# Antibody Fv mutants against a bacterial DUF6881 domain-containing protein

Target, the DUF6881 domain-containing protein: MSQARSYLRVEWVHDFATEPVMLYSELDDEMWELRKVEVFRNGTAGCADQNGRTGDTKLSKEPLPSIEEIGADPQFKPVEIGADEFEKIWTQYAS

Starting Fv, numbered sequentially along each chain: VH: QVQLKESGPGLVAPSQSLSITCTVSGFHLMLSPISWIRQPPGKGLEWLGVIWSSGSTFYNSAFLSRLSISKDNSKSQVFLKMNSLQTDDTAIYYCVRLTKGNLGVWGAGTTVTVSS VL: DVLMTQTPLSLPVSLGDQASISCRSSQSLLNSQGNNLLEWYLQKPGQSPQLLIYKASNRASGVPDRFSGSGSGTDFTLKINRVEAEDLGLYYCFQTLSLPMTFGGGTKLEIK

Predicted starting complex, target first:
């Protein structure tokens, strides 16, 4: 039973054209993804929530690791963000 | 630190299926794409496919849909399955972690021989 | 599929020689950011391949500066300034711009 939500932005440093470069997650208090936005190098995005998705974007089937664990891998640059920042990105790409 | 270890059947009869498990440590499998690559005896490297961090896959069509790649992030395991083996599927099979778009860390490989 | 053609297939050398290996791709490997997504790998006898060069010209960590990569678009070269015994083995070029990712056919660097 989730009590609170947190929001994460992860920059993924790589050279692939087909994989996201910025990932936004809305998470419950057990770190399960509730909503997700993947932004690709060409500026397109995929979105997912419990009811549907665009493109190939999918919610994680497992809880995410902690921000510390994600950031331990230098190809990822995680930052905790506020709900307002997430909602702007969600509205921009999911509507 | 970062390690990948392949474990496979060794010897397989023709027409049977191959299953290889790649066990990883030192990184979260949820965060890193994994490629499978093979090398037939005395021949070059062949890229088989990738499983992305998301779990999405792309397979080299040269294998005519015989490939399946899956993973279990909680067990730190990636699985390669190949159906309808022939003798020319004899090779060393590698799992490889993609790091910043390159084949950064390779397993030691596991030899699979397809023979009657 | 992007076809990767390596030459020569076998390159016999004496220790201390300069060696040069060519890789040609069937289409440009230059991405929208101006990077050539071409890599070079060395497979020493009995070992897994290891990364030498990424983005055509950048040496991976721990790779001696006698290794250099050059080229752009479709034509790439790996040079070894003074070949040492530990440099012997199989060299592969590899592209990651398009799926499927593809290797060159390999070049065996060996003693005359």
């Amino acid at each position: 039973m989730s009590q609170a939500r947190s929001y994460l932005r992860v920059e993924w440093v790589h050279d692939f054209a087909t994989e996201p470069v910025m990932l936004y997650s809305e998470l419950d208090d057990e770190m399960w993804e509730l909503r997700k936005v993947e932004v690709f190098r060409n500026g397109t995005a995929g979105c997912a929530d419990q009811n549907g998705r665009t493109g190939d974007t999918k919610l994680s089937k497992e809880p995410l690791p902690s921000i510390e664990e994600i950031g331990a891998d230098p190809q990822f640059k995680p930052v905790e963000i506020g709900a307002d920042e997430f909602e702007k990105i969600w509205t921009q790409y999911a509507s | 630190q970062v390690q990948l270890k392949e474990s496979g059947p060794g010897l397989v009869a023709p027409s049977q299926s191959l299953s290889i498990t790649c066990t990883v440590s030192g990184f979260h499998l949820m965060l890193s794409p994994i490629s499978w690559i093979r090398q037939p005896p005395g021949k070059g490297l062949e890229w088989l496919g990738v499983i992305w961090s998301s779990g999405s896959t792309f397979y080299n069509s040269a294998f005519l849909s015989r490939l399946s790649i899956s993973k279990d992030n909680s067990k730190s395991q990636v699985f390669l399955k190949m159906n309808s083996l022939q003798t020319d599927d004899t090779a060393i099979y590698y799992c490889v972690r993609l790091t910043k778009g390159n084949l950064g860390v390779w397993g030691a490989g596991t030899t699979v021989t397809v023979s009657s | 599929d992007v076809l990767m053609t390596q030459t020569p297939l076998s390159l016999p050398v004496s220790l201390g020689d300069q060696a040069s290996i060519s890789c040609r791709s069937s289409q440009s490997l230059l991405n929208s950011q101006g990077n050539n997504l071409l890599e070079w790998y060395l497979q020493k006898p009995g070992q897994s391949p290891q990364l030498l060069i990424y983005k055509a010209s950048n040496r991976a960590s721990g790779v001696p500066d006698r290794f250099s990569g050059s080229g752009s678009g479709t034509d790439f070269t790996l040079k070894i300034n003074r070949v040492e015994a530990e440099d012997l083995g199989l060299y592969y070029c590899f592209q990651t711009l398009s799926l499927p990712m593809t290797f060159g056919g390999g070049t065996k660097l060996e003693i005359k």

All structures and binding effects here are computed predictions, not laboratory measurements.

## Heavy p.Leu31Pro and p.Trp52Leu

Heavy Leu31, in CDR-H1, rests on target Ile70 and Phe76, and heavy Trp52, in CDR-H2, on target Phe16 and Glu19. With both swapped, the mutant ranks far lower than the starting design. No reliable complex emerges. Proline may distort its loop and leucine covers less surface than tryptophan, but their effects cannot be separated.

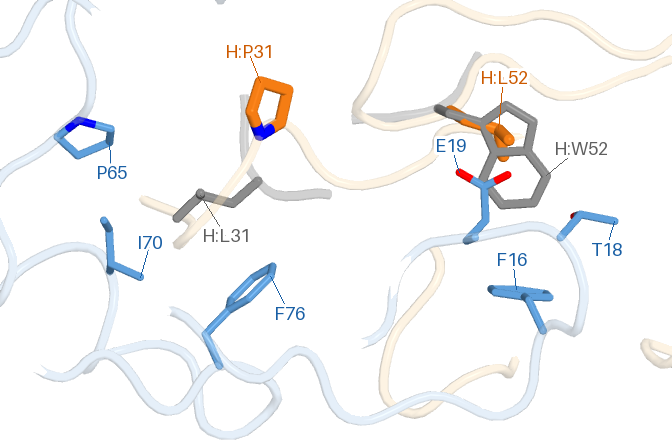
Heavy p.Leu31Pro and p.Trp52Leu overlaid on the earlier pose, with old side chains gray, new ones orange and target residues, including Phe16, Glu19, Ile70 and Phe76, blue. Only one of the repeated predictions is pictured each time, with dashes for its possible hydrogen bonds; only those that persist from model to model count as bonds in the text.

## Heavy p.Trp52Asp and p.Thr99Ala

Heavy Trp52 lies against target Phe16 and Glu19, while heavy Thr99, in CDR-H3, only grazes target Gln75. This pair of swaps is expected to give a weaker binder. Its placement is uncertain, though aspartate plausibly forfeits aromatic packing and repels Glu19.

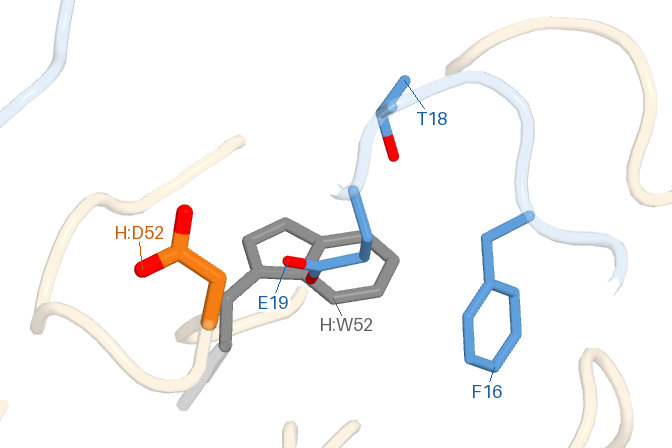
Heavy p.Trp52Asp beside target Phe16, Thr18 and Glu19.

## Heavy p.Leu98Ala

Heavy Leu98, in CDR-H3, contacts target Phe16. Shortening it to alanine ranks lower. The model finds no dependable binding position, and a methyl group is probably too short to cover the ring.

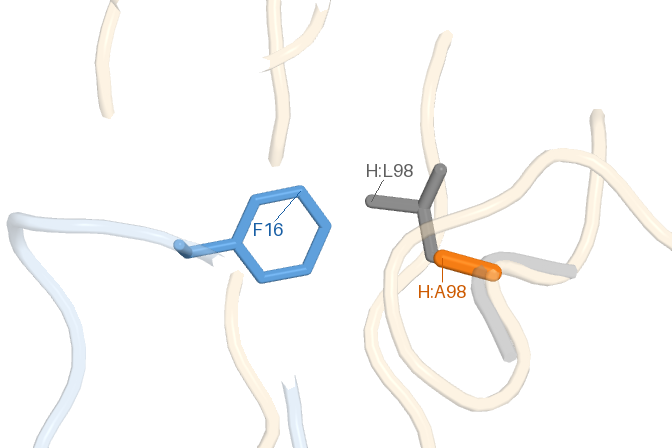
Heavy p.Leu98Ala beside target Phe16.

## Heavy p.Leu31Asn and light p.Thr96Ile

Heavy Leu31 meets target Ile70 and Phe76, whereas light Thr96, in CDR-L3, has no consistent target contact. A much weaker binder is expected. The interface is unresolved. A polar amide on a hydrophobic patch is the likelier cause, although neither swap is tested alone.

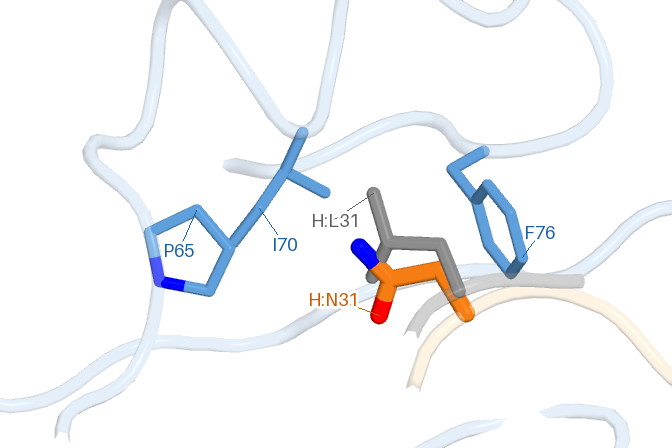
Heavy p.Leu31Asn near target Pro65, Ile70 and Phe76.

## Heavy p.Gly101Phe

Heavy Gly101, in CDR-H3, lightly touches target His14 and Phe16. Phenylalanine here ranks far lower. No convincing complex forms, perhaps because the ring lacks room or the loop needs glycine's backbone freedom.

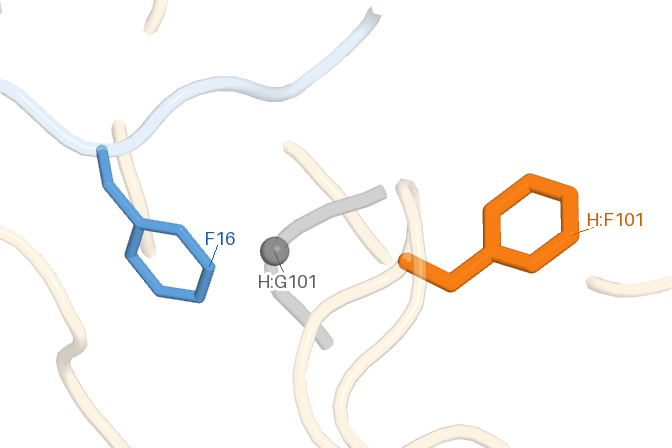
Heavy p.Gly101Phe overlaid on the earlier pose, beside target Phe16.

## Heavy p.Leu31Ile and light p.Leu37Arg

These swaps replace heavy Leu31, on target Ile70 and Phe76, and light Leu37, which sits in CDR-L1 against target Asp15. The mutant is expected to be a weaker binder. Its contacts cannot be assigned reliably. Isoleucine's branch near the backbone may fit poorly, or arginine may crowd light Lys55, which already pairs with Asp15.

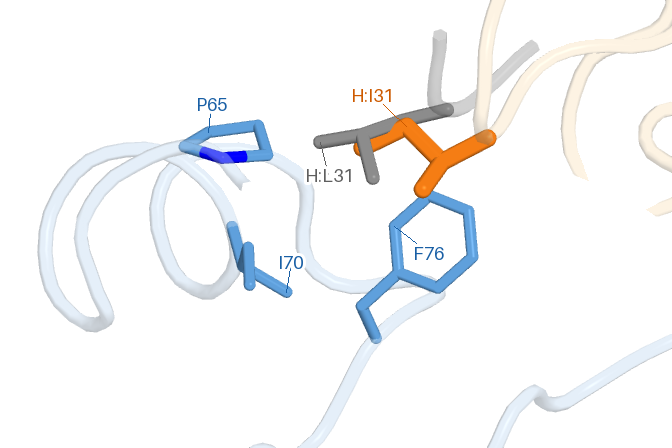
Heavy p.Leu31Ile near target Pro65, Ile70 and Phe76.

## Heavy p.Leu31Phe

Heavy Leu31, the partner of target Ile70 and Phe76, now changes alone. The result ranks far lower, with no well-defined pose. Since phenylalanine is also hydrophobic, shape appears to matter here, and a rigid ring may be too bulky.

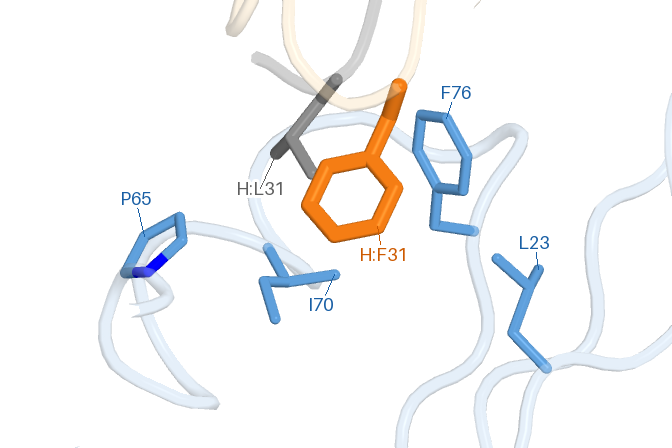
Heavy p.Leu31Phe among target Leu23, Pro65, Ile70 and Phe76.

## Heavy p.Leu31Met and light p.Gln33Glu

Heavy Leu31 touches target Ile70 and Phe76, and light Gln33, in CDR-L1, lies against target Arg41 and hydrogen-bonds to it. The mutant ranks about level, so the starting sequence remains the working design. Met31 keeps both hydrophobic contacts, Glu33 forms a salt bridge with Arg41, and heavy-chain packing extends around target Trp12, Thr18 and Glu19. Flexible methionine seems able to stand in for leucine, though the swaps could offset each other.

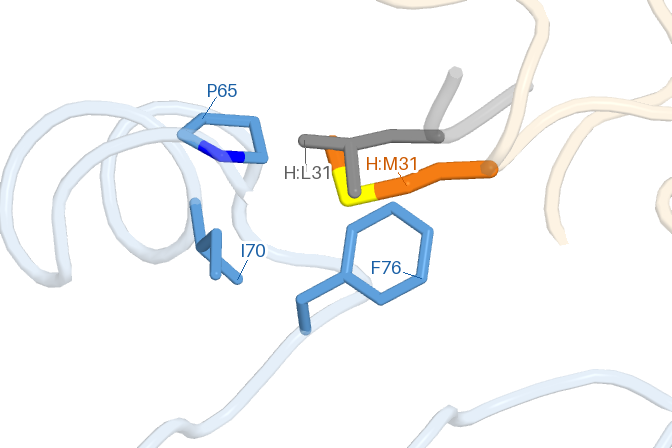
Heavy p.Leu31Met near target Pro65, Ile70 and Phe76.

## Heavy p.His28Gly and p.Leu98Trp

Heavy His28, in CDR-H1, contacts target Pro65 and Glu69 and hydrogen-bonds to the latter; heavy Leu98 rests on target Phe16. Together the swaps are expected to make a far weaker binder. The docking is uncertain. Glycine removes a contacting side chain, while tryptophan may overfill the space beside Phe16.

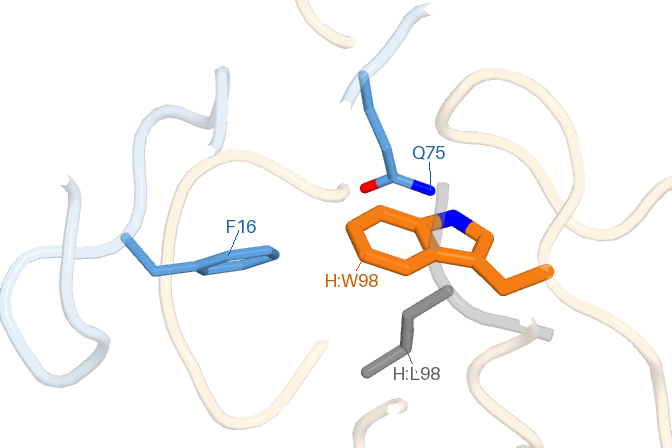
Heavy p.Leu98Trp near target Phe16 and Gln75.

## Heavy p.Leu31Asp and p.Leu98Met

Both heavy leucines make hydrophobic contacts, Leu31 with target Ile70 and Phe76 and Leu98 with target Phe16. This mutant ranks much lower and has no trustworthy pose. Burying aspartate near target Glu69 and Asp73 is probably costly, and methionine's share is unknown.

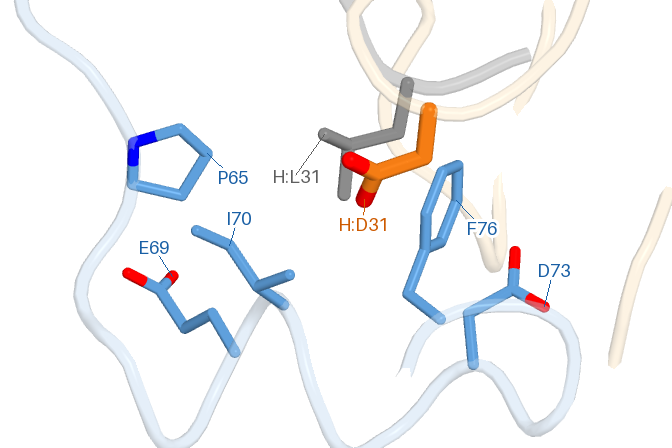
Heavy p.Leu31Asp overlaid on the earlier pose, near target Pro65, Glu69, Ile70, Asp73 and Phe76.

## Heavy p.Lys100Ser

Heavy Lys100, in CDR-H3, leans on target Gln75 and makes a backbone hydrogen bond with it. The serine mutant is expected to be a stronger binder and becomes the working design. The hydrogen bond persists while the packing disappears. Contacts alone do not explain the gain, but a small, neutral side chain may be easier to accommodate.

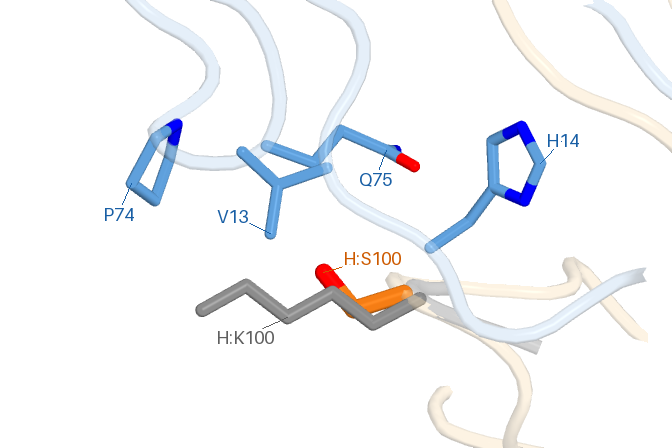
Heavy p.Lys100Ser near target Val13, His14, Pro74 and Gln75.

## Heavy p.Pro33Leu and p.Ser100Ile

Heavy Pro33, in CDR-H1, contacts target Trp12, and heavy Ser100 holds the backbone bond to target Gln75. The mutant ranks below the working design. Leu33 additionally reaches target Phe16 and Glu19, Ile100 meets target His14 and Asp15, and CDR-H2 gains contacts. However, the Gln75 bond goes, as do heavy Leu98's packing on Phe16 and a hydrogen bond from heavy framework Asn73 to target Glu62. The added bulk may displace more useful interactions.

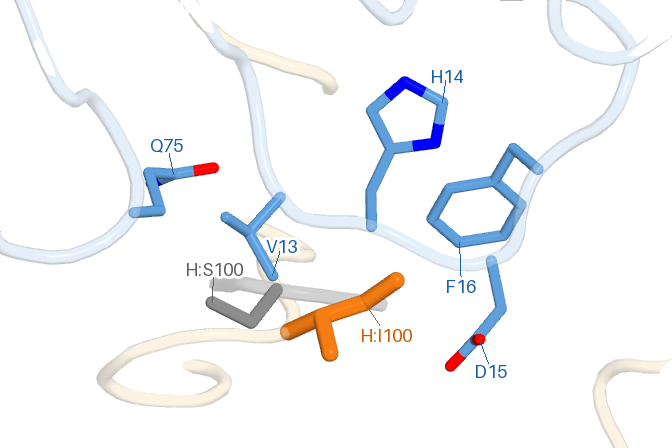
Heavy p.Ser100Ile near target Val13, His14, Asp15, Phe16 and Gln75.

## Heavy p.Met30Arg and p.Leu31Phe

In CDR-H1, heavy Met30 covers target Glu62, Leu64 and Pro65, next to heavy Leu31 on target Ile70 and Phe76. The expectation is a much weaker binder. Arg30 only skims target Ser60, Glu62 and Leu64, while Phe31 keeps leucine's partners and adds Pro65. Despite some new packing elsewhere, heavy Asn73 leaves Glu62 and heavy Ser100 loses its bond to target Gln75. Phe31 also ranks far lower alone, so arginine's contribution is unclear.

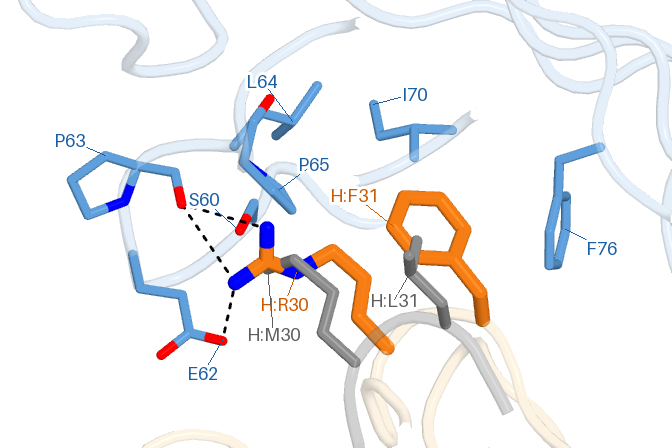
Heavy p.Met30Arg and p.Leu31Phe near target Glu62, Leu64, Pro65, Ile70 and Phe76.

## Heavy p.His28Phe and p.Ser53Thr

Heavy His28 rests on target Pro65 and Glu69, hydrogen-bonding to Glu69, while heavy Ser53, in CDR-H2, brushes target Trp12. The mutant ranks higher, and both swaps enter the working design. Phe28 keeps the packing without the hydrogen bond. Thr53 contacts Trp12 and target Glu19, bonding to the latter through backbone and side chain. Heavy Trp52 gains target Thr18 and heavy Ser56 bonds to target Asp56, while heavy Asn73 and light Met101 lose their contacts. Threonine's methyl and hydroxyl plausibly suit this mixed surface, but neither swap is isolated.

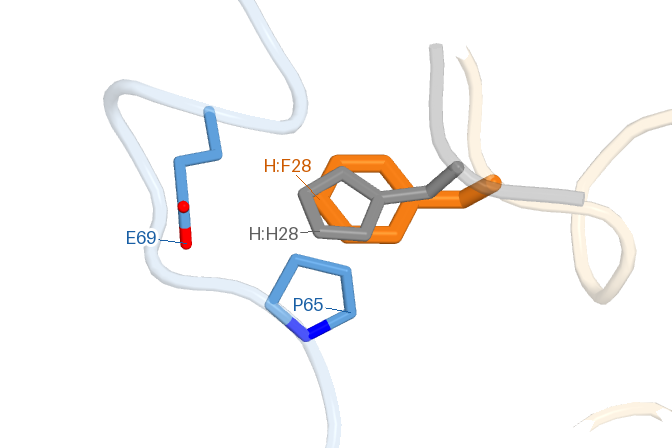
Heavy p.His28Phe beside target Pro65 and Glu69.

## Heavy p.Ser100Arg

In the working design, heavy Ser100 only lightly touches target Val13 through Phe16 and Gln75. Arginine is expected to make a weaker binder. It lies against Gln75 as lysine did, with no salt bridge to nearby Asp15. This fits a preference for a small residue.

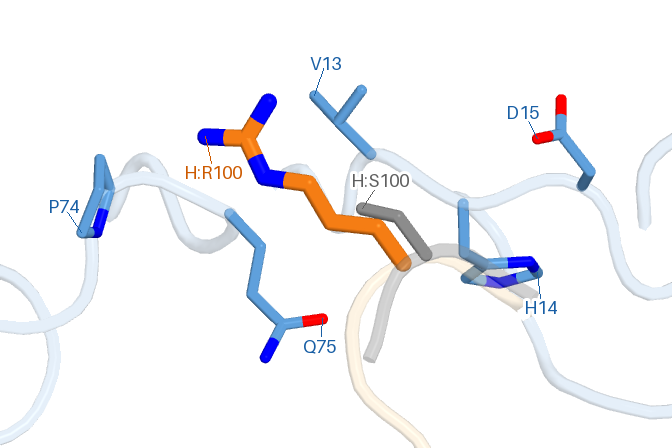
Heavy p.Ser100Arg near target Val13, His14, Asp15, Pro74 and Gln75.

## Heavy p.Thr99Ile and p.Asn102Gly

Within CDR-H3, heavy Thr99 grazes target Phe16 and Gln75, and heavy Asn102 has no persistent target contact. Swapping both ranks higher and yields the new working design. Ile99 settles against Gln75, and Gly102 just reaches Phe16. Added nonpolar surface, a more adaptable loop, or both may be responsible.

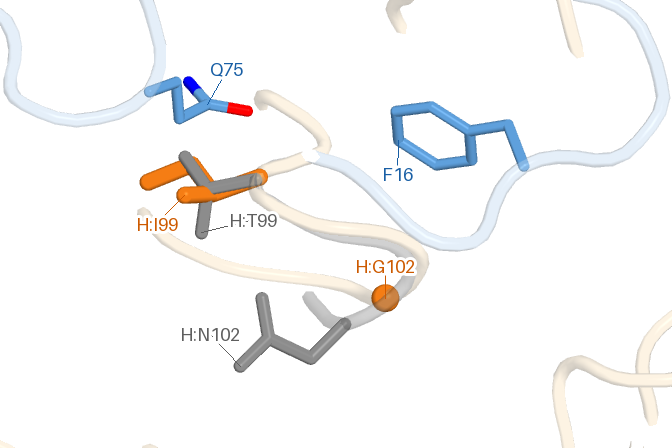
Heavy p.Thr99Ile and p.Asn102Gly near target Phe16 and Gln75.

## Heavy p.Ser56Tyr and p.Gly101Phe

Heavy Ser56, in CDR-H2, hydrogen-bonds to target Asp56, and heavy Gly101 skirts target His14, Asp15 and Phe16. This mutant is expected to be a far weaker binder. Tyr56 trades the bond for packing on Asp56 and target Lys58, Phe101 meets target Gln75, and heavy Ser100 presses on His14. Phe101 is the main suspect, given its result alone.

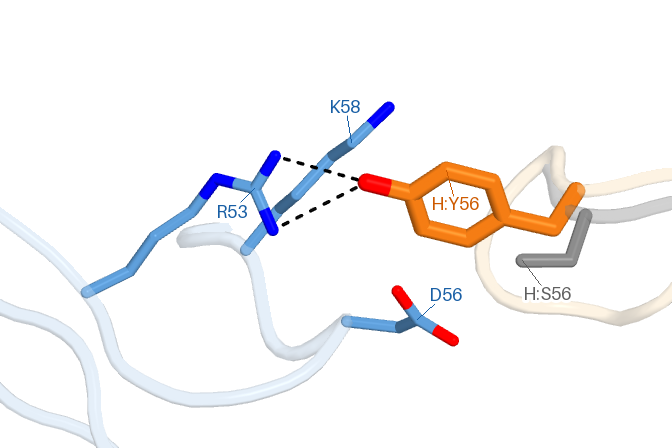
Heavy p.Ser56Tyr near target Arg53, Asp56 and Lys58.

## Heavy p.Ile34Val and p.Ser54Gly

Heavy Ile34, in CDR-H1, makes no regular target contact, while heavy Ser54, in CDR-H2, sits against target Asp56. The ranking is essentially unchanged, and the working design stays. Val34 likewise lacks a contact, Gly54 grazes target Lys58, and heavy Ser56 loses its bond to Asp56. That suggests the Asp56 contacts contribute little.

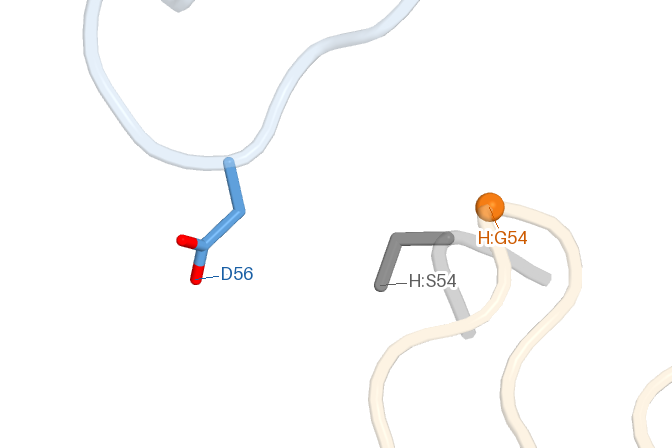
Heavy p.Ser54Gly beside target Asp56.

## The final design and the target's preferences

The best design carries heavy p.His28Phe, p.Ser53Thr, p.Thr99Ile, p.Lys100Ser and p.Asn102Gly. It ranks far higher than the start, and its predicted interface is well defined.

Final sequence: VH: QVQLKESGPGLVAPSQSLSITCTVSGFFLMLSPISWIRQPPGKGLEWLGVIWTSGSTFYNSAFLSRLSISKDNSKSQVFLKMNSLQTDDTAIYYCVRLISGGLGVWGAGTTVTVSS VL: DVLMTQTPLSLPVSLGDQASISCRSSQSLLNSQGNNLLEWYLQKPGQSPQLLIYKASNRASGVPDRFSGSGSGTDFTLKINRVEAEDLGLYYCFQTLSLPMTFGGGTKLEIK

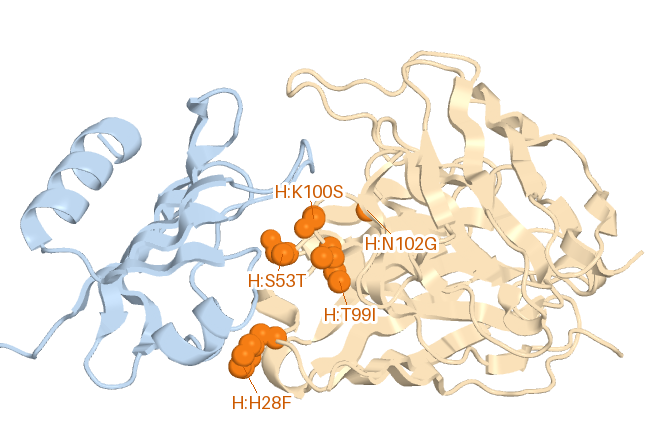
The final complex, with the target pale blue, the binder pale orange and side chains that differ from the start as orange spheres.

The predictions favor closely fitted hydrophobic side chains: heavy Phe28 and Met30 around target Pro65, leucine or perhaps methionine at heavy 31 against target Phe76, and heavy Pro33, Trp52 and Leu98 around target Phe16. Heavy Thr53 supplies both packing and hydrogen bonds at target Trp12 and Glu19. At target Gln75, they favor heavy Ile99 beside a small Ser100, followed by glycines at 101 and 102.

Polar contacts complete the modelled interface. Heavy Arg97 pairs with target Asp73 and light Lys55 with target Asp15, neither tested by a swap. Light Gln33 and Asn35 also bond to Asp15, and Gln33 to target Arg41.

The predictions argue against phenylalanine at heavy 31 or 101, alanine at heavy 98 and long basic residues at heavy 100. From paired swaps only, they also disfavor polar residues or proline at heavy 31 and removal of heavy Trp52.